Client: A tryptophan on a strand stands out at this site on a thioredoxin family protein from a Chloroflexota bacterium.

The target sequence is: MDIELLYFDGCPSWQHTLADLQALLAEAGRDDEVRLVKVDSMDAAERLRFLGSPTVRVDGRDVESGIPAEGYGMECRLYWVDGKPAGTPPREWLARAIAAG

The starting minibinder, 79 residues long, is: NSEQRFLNAITFFLMEMVESDPETIERLYENIRRRIEESPVSRYAIERLIKLLRQWVEKVNHEEVKEVARKLLEVARRR

How do they meet?

Consultant: The binder's third helix and the following loop gather around that tryptophan, target Trp80, while its first helix lies against target Cys76, Leu78, Pro85 and Ala86. Every structure and binding effect discussed here is a computed prediction, not a measurement. Each variant is built on, and compared with, the best so far, the working design.

Client: Binder loop residue Asn61 touches target Gly83, and their backbones share a hydrogen bond. What does Asn61→Gln do?

Consultant: It is computed to be neutral. Glutamine keeps both interactions and also reaches target Asp82. A bond between backbones probably depends little on side-chain length. Neutral mutations are not carried forward, so Asn61 stays.

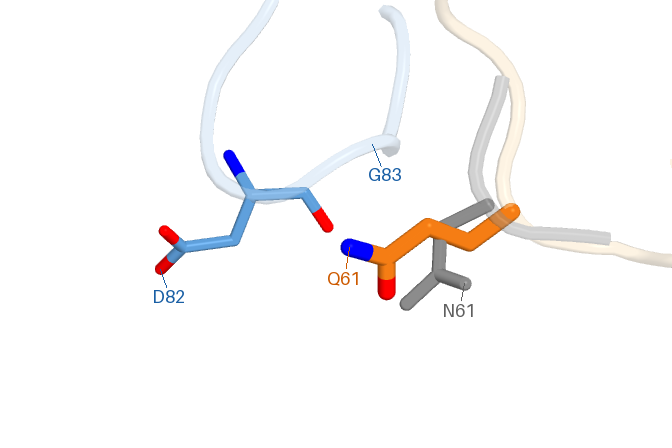
Binder Asn61→Gln beside target Asp82 and Gly83, with the old side chain gray, the new one orange and target residues blue. Throughout, dashed lines are the polar contacts of just the one model drawn; some don't hold up in repeat predictions, and the text doesn't count them.

Client: And Asn8→Gln, in the binder's first helix? The asparagine rests on target Cys76 and hydrogen-bonds to its backbone.

Consultant: The prediction is essentially unchanged. Glutamine still touches Cys76 but bonds to the backbone of target Gly10 instead, apparently an even trade.

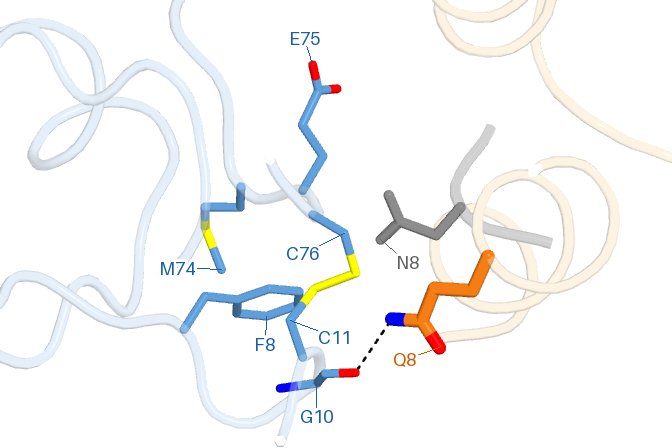
Binder Asn8→Gln among target residues including Gly10, Cys11 and Cys76.

Client: Next door, binder Leu7 only grazes target Glu75. What about Leu7→Asn?

Consultant: This is computed to be neutral. Asparagine makes no lasting contact, and the leucine probably had little to lose.

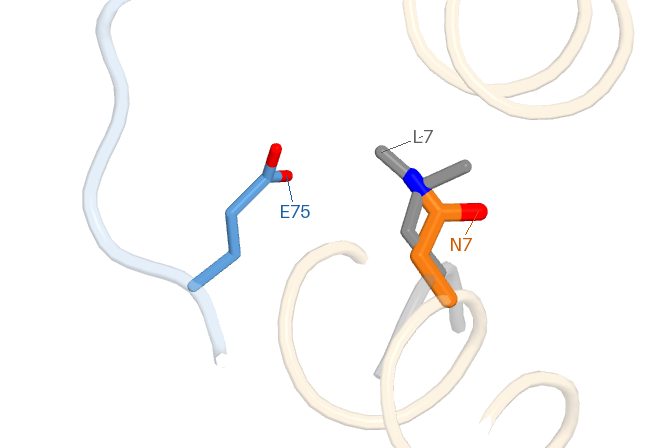
Binder Leu7→Asn near target Glu75.

Client: Val60, in the binder's loop, leans on target Trp80. How does Val60→Phe fare?

Consultant: It is computed to be strongly unfavorable. The ring touches target Trp80, Lys84 and Pro85, and binder Asn61 gains a hydrogen bond to the backbone of target Asp82. Those added contacts do not explain the loss, though such a bulky ring may strain the loop.

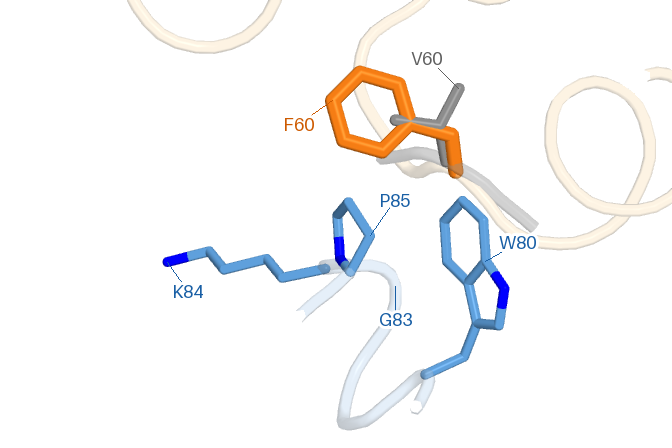
Binder Val60→Phe with target Trp80, Gly83, Lys84 and Pro85.

Client: What about Lys51→Leu in the binder's third helix, where the lysine brushes target Glu70?

Consultant: The computed effect is negligible. Leucine has no stable partner on the target, which suggests the original contact matters little.

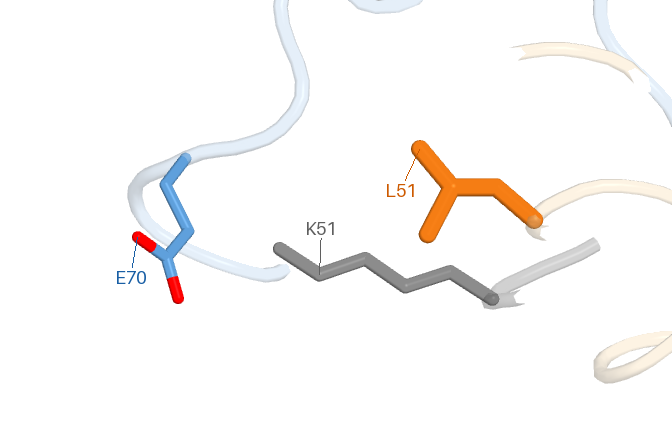
Binder Lys51→Leu near target Glu70.

Client: Back at the binder valine against target Trp80, what does Val60→Ile give?

Consultant: A neutral prediction. Isoleucine keeps Trp80 and adds target Pro85. The position seems to accommodate a slightly larger branched side chain, without benefit, far more readily than a phenyl ring.

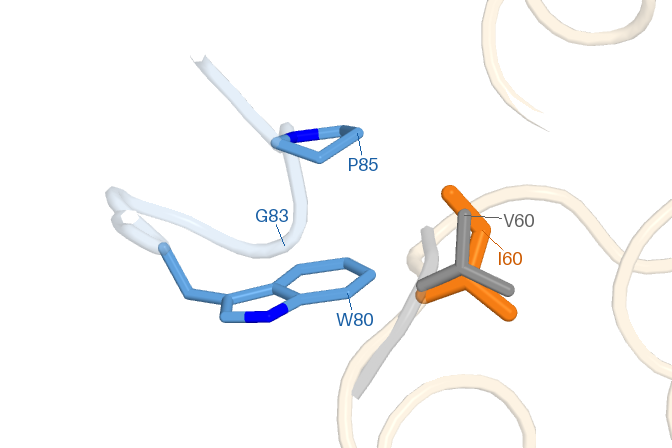
Binder Val60→Ile with target Trp80, Gly83 and Pro85.

Client: Gln55, on the binder's third helix, lies against target Trp80 and hydrogen-bonds to it. How about Gln55→Tyr?

Consultant: That mutation is computed to be unfavorable. Tyrosine retains the packing but loses the hydrogen bond. Glutamine's flexible amide is probably better placed to pair with the tryptophan than a hydroxyl on a rigid ring.

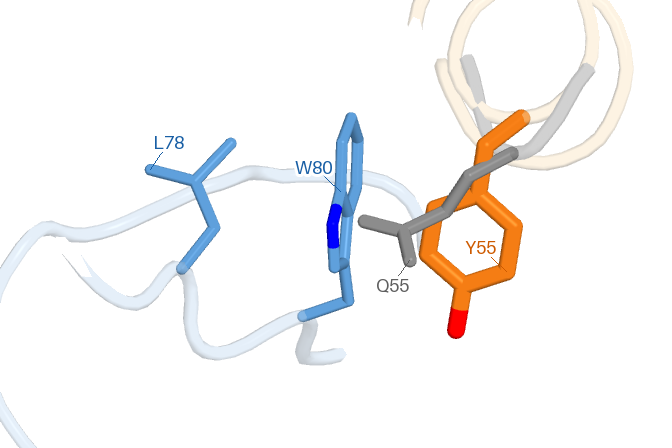
Binder Gln55→Tyr beside target Leu78 and Trp80.

Client: Consider Glu19→Asp/Leu52→Met. Binder Glu19, in the first helix, has no persistent contact, and Leu52, in the third, skims target Leu78.

Consultant: Together they are computed to be neutral. Aspartate grazes target Lys84, methionine makes no firm contact, and binder Gln55 loses its hydrogen bond to target Trp80. Losing that bond may therefore be only part of the tyrosine's problem.

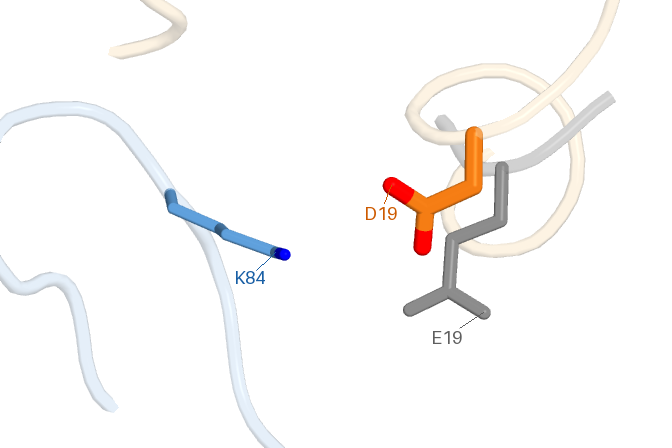
Binder Glu19→Asp near target Lys84.

Client: Trp56, on the binder's third helix, sits against target Leu78, Trp80 and Pro85. What happens with Trp56→Phe?

Consultant: It is computed to be favorable, and this variant becomes the working design. Phenylalanine touches the same residues, so the contacts alone do not explain the gain. Its smaller, wholly nonpolar ring may settle more comfortably into this hydrophobic patch.

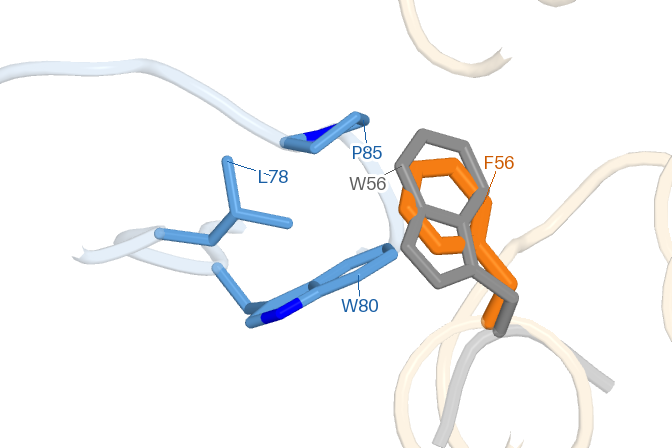
Binder Trp56→Phe with target Leu78, Trp80 and Pro85.

Client: With that phenylalanine now on target Leu78, Trp80 and Pro85, what does Phe56→Met do?

Consultant: The change is computed to be unfavorable. Methionine holds on to Trp80 alone, although binder Asn8 regains its packing and hydrogen bond with target Cys76. A flexible chain apparently cannot span the patch as a flat ring does.

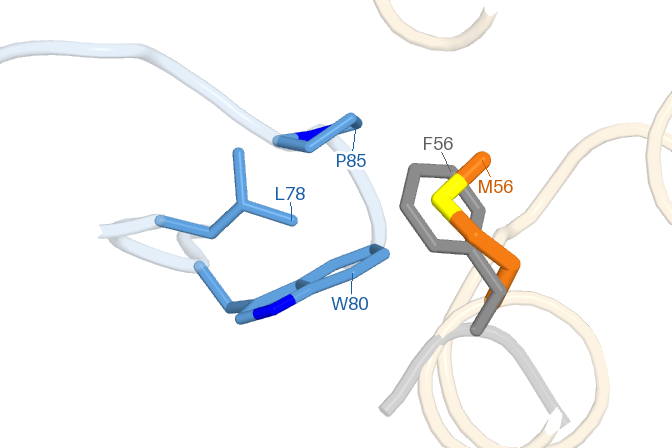
Binder Phe56→Met beside target Leu78, Trp80 and Pro85.

Client: What of Asn8→Ala/Met15→Leu, in the first helix? In the working design, binder Asn8 bonds to the backbone of target Gly10, and binder Met15 covers target Leu78, Pro85 and Ala86.

Consultant: This pair is computed to be favorable, and both join Phe56 in the working design. Alanine lightly touches target Gly10, Cys11 and Cys76, while leucine keeps methionine's partners. Binder Thr11 and Phe12 now both meet target Cys76, and Phe12 also meets target Pro12. Small, helix-friendly alanine may let the helix sit closer, and leucine may pack with less loss of flexibility, but neither can be credited alone.

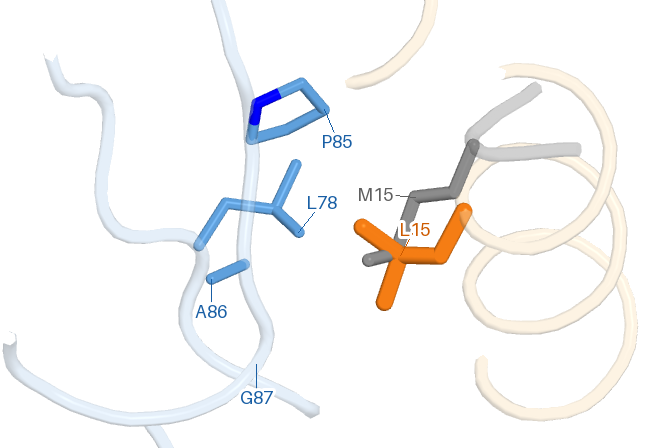
Binder Met15→Leu with target Leu78, Pro85, Ala86 and Gly87.

Client: How does Phe12→Gln/Glu23→Ala compare? Binder Phe12 has those contacts with target Pro12 and Cys76, while Glu23, in the binder's second helix, has no regular partner.

Consultant: It is computed to make no real difference. Glutamine only brushes Cys76, and binder Arg48 gains packing against target Gly71. The ring's contacts appear dispensable, unless the other changes offset their loss.

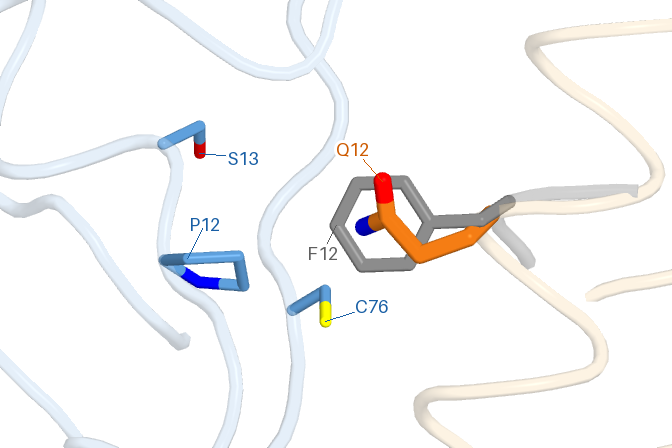
Binder Phe12→Gln near target Pro12, Ser13 and Cys76.

Client: Early in the binder's first helix, Gln4 rests on target Phe8 and Met74. What about Gln4→Thr?

Consultant: The computed outcome is neutral. The shorter threonine keeps Phe8 and gives up Met74, while binder Arg48 picks up packing on target Gly71. Reaching Met74 seems optional.

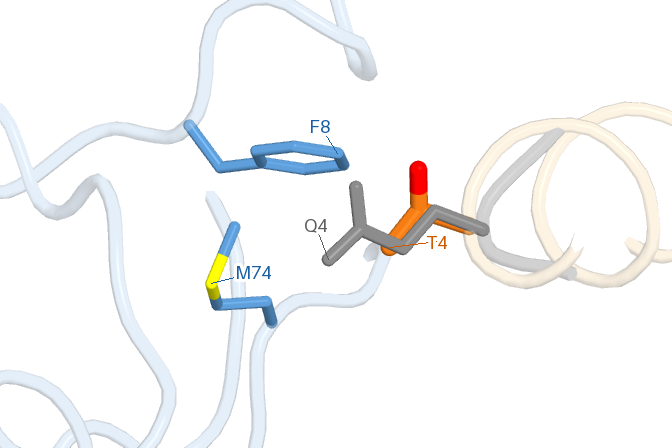
Binder Gln4→Thr beside target Phe8 and Met74.

Client: And Arg5→Glu/Lys51→Gly? Arg5, in the binder's first helix, has no settled contact, and binder Lys51 now just skims target Gly71.

Consultant: No appreciable change is predicted. Neither new residue engages the target. Even a charge reversal and a helix-weakening glycine are tolerated, probably because both lie outside the core interface.

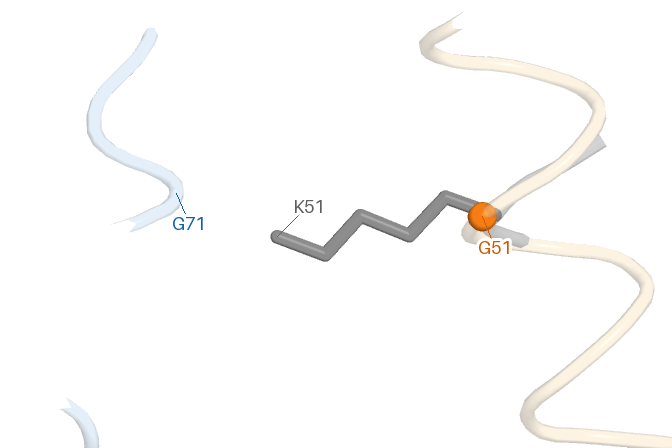
Binder Lys51→Gly near target Gly71.

Client: Binder Arg78, in the fourth helix, has no consistent contact with the target. Does Arg78→Ala matter?

Consultant: It is computed to be neutral. Alanine makes no contact either, so the position is presumably too remote to contribute.

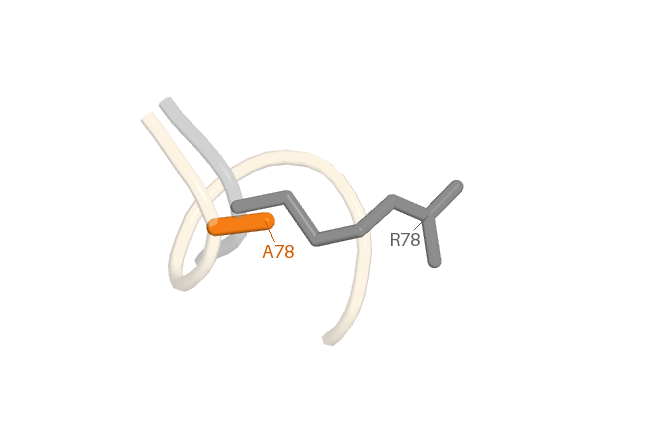
Binder Arg78→Ala, with no target residue close enough to show.

Client: Suppose Gln4→Thr/Phe12→Gln are combined, replacing the binder side chains on target Phe8 and Met74 and on target Pro12 and Cys76.

Consultant: The combination is computed to be level with the working design. Threonine retains Phe8, glutamine grazes Cys76, and binder Arg48 again settles against target Gly71. Trimming both sets of contacts at no evident cost suggests this end of the interface is permissive.

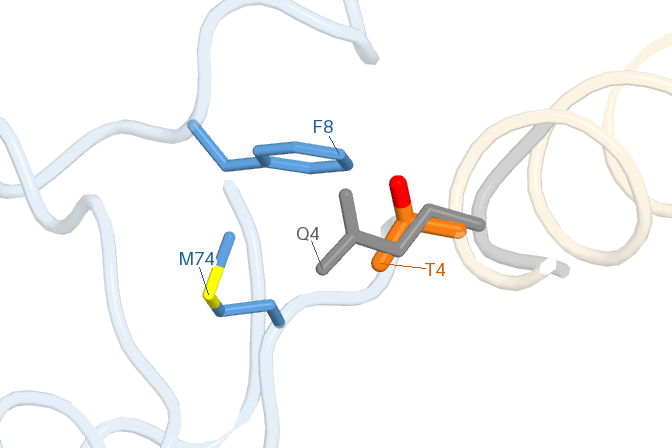
Binder Gln4→Thr, from the paired mutations, with target Phe8 and Met74.

Client: What about Gln4→Asn/Phe56→Ile? Binder Gln4 touches target Phe8 and Met74, and binder Phe56 spans target Leu78, Trp80 and Pro85.

Consultant: This variant is computed to be unfavorable. Asparagine touches target Phe8 and Gly10, while isoleucine keeps only Trp80. Binder Thr11 leaves target Leu78, binder Phe12 leaves target Cys76, and binder Arg48 loses its bond to the backbone of target Gly71. Binder Lys51 takes over that bond and forms a salt bridge with target Glu75. The lost ring is the likelier cause, given the similar result with methionine, but the two mutations are not separated.

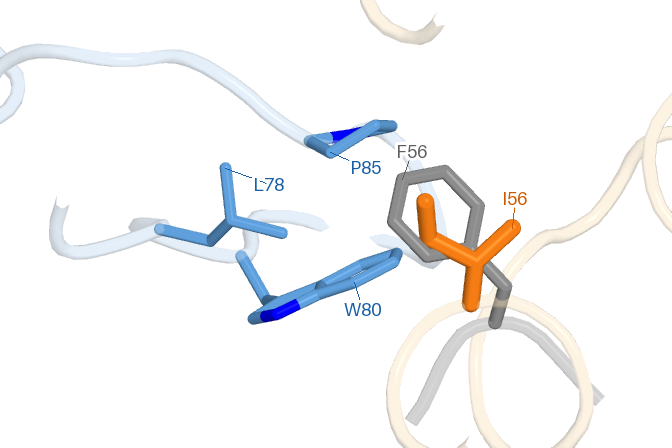
Binder Phe56→Ile with target Leu78, Trp80 and Pro85.

Client: Glu64, in the binder's fourth helix, has no stable target partner. What does Glu64→Leu do?

Consultant: Its computed effect is neutral. Leucine also stays clear of the target, so the added hydrophobic surface likely has nothing there to bind.

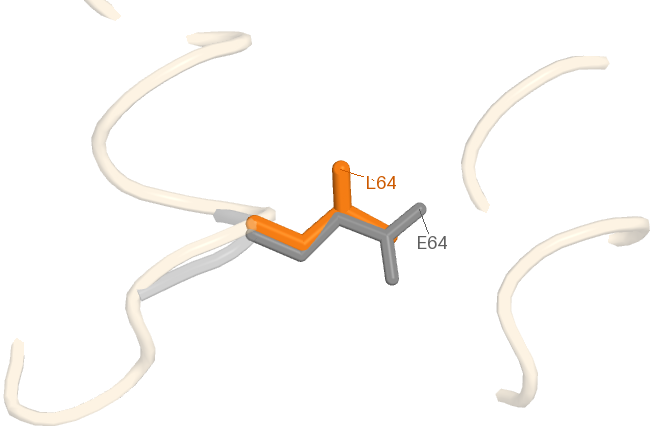
Binder Glu64→Leu, with no target residue near enough to draw.

Client: Which design is best overall?

Consultant: The one carrying Asn8→Ala/Met15→Leu/Trp56→Phe. It is computed to be much more favorable than the start, and its interface is predicted with confidence.

Its sequence is: NSEQRFLAAITFFLLEMVESDPETIERLYENIRRRIEESPVSRYAIERLIKLLRQFVEKVNHEEVKEVARKLLEVARRR

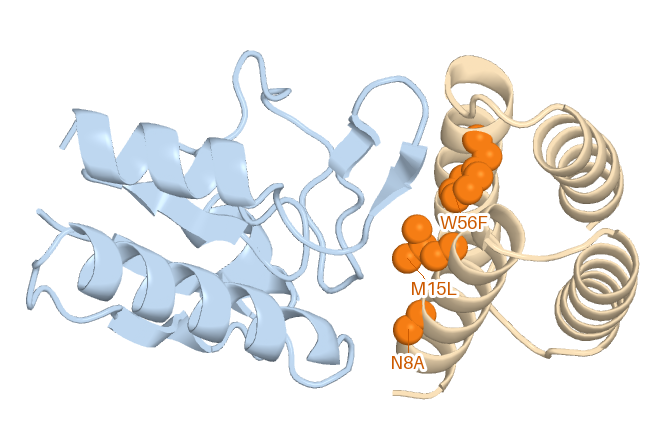
The whole final complex, with the target pale blue, the binder pale orange and side chains that differ from the start as orange spheres.

Client: So what does this target want from a binder?

Consultant: The predictions favor well-fitted hydrophobic cover for target Leu78, Trp80 and Pro85. Binder position 56 spans them best with phenylalanine, supported by nonpolar Leu15, Val18, Leu52 and Val60, and by packing from Thr11 and Lys59. Alanine at binder position 8 and leucine at 15 are favored as a pair.

Polar contacts surround that core in the model. Binder Gln55 hydrogen-bonds to target Trp80, and the backbone of binder Asn61 pairs with that of target Gly83. Binder Arg48 engages target Gly71 and Glu75, while binder Glu19 forms a salt bridge with target Lys84.

The predictions argue against phenylalanine at binder position 60 above all, and also against tyrosine at 55 or giving up the aromatic ring at 56. Binder positions 4 and 12 tolerate smaller polar side chains, and mutations away from the interface bring no computed gain. Around the target's tryptophan, they favor side chains that fit over ones that simply touch more.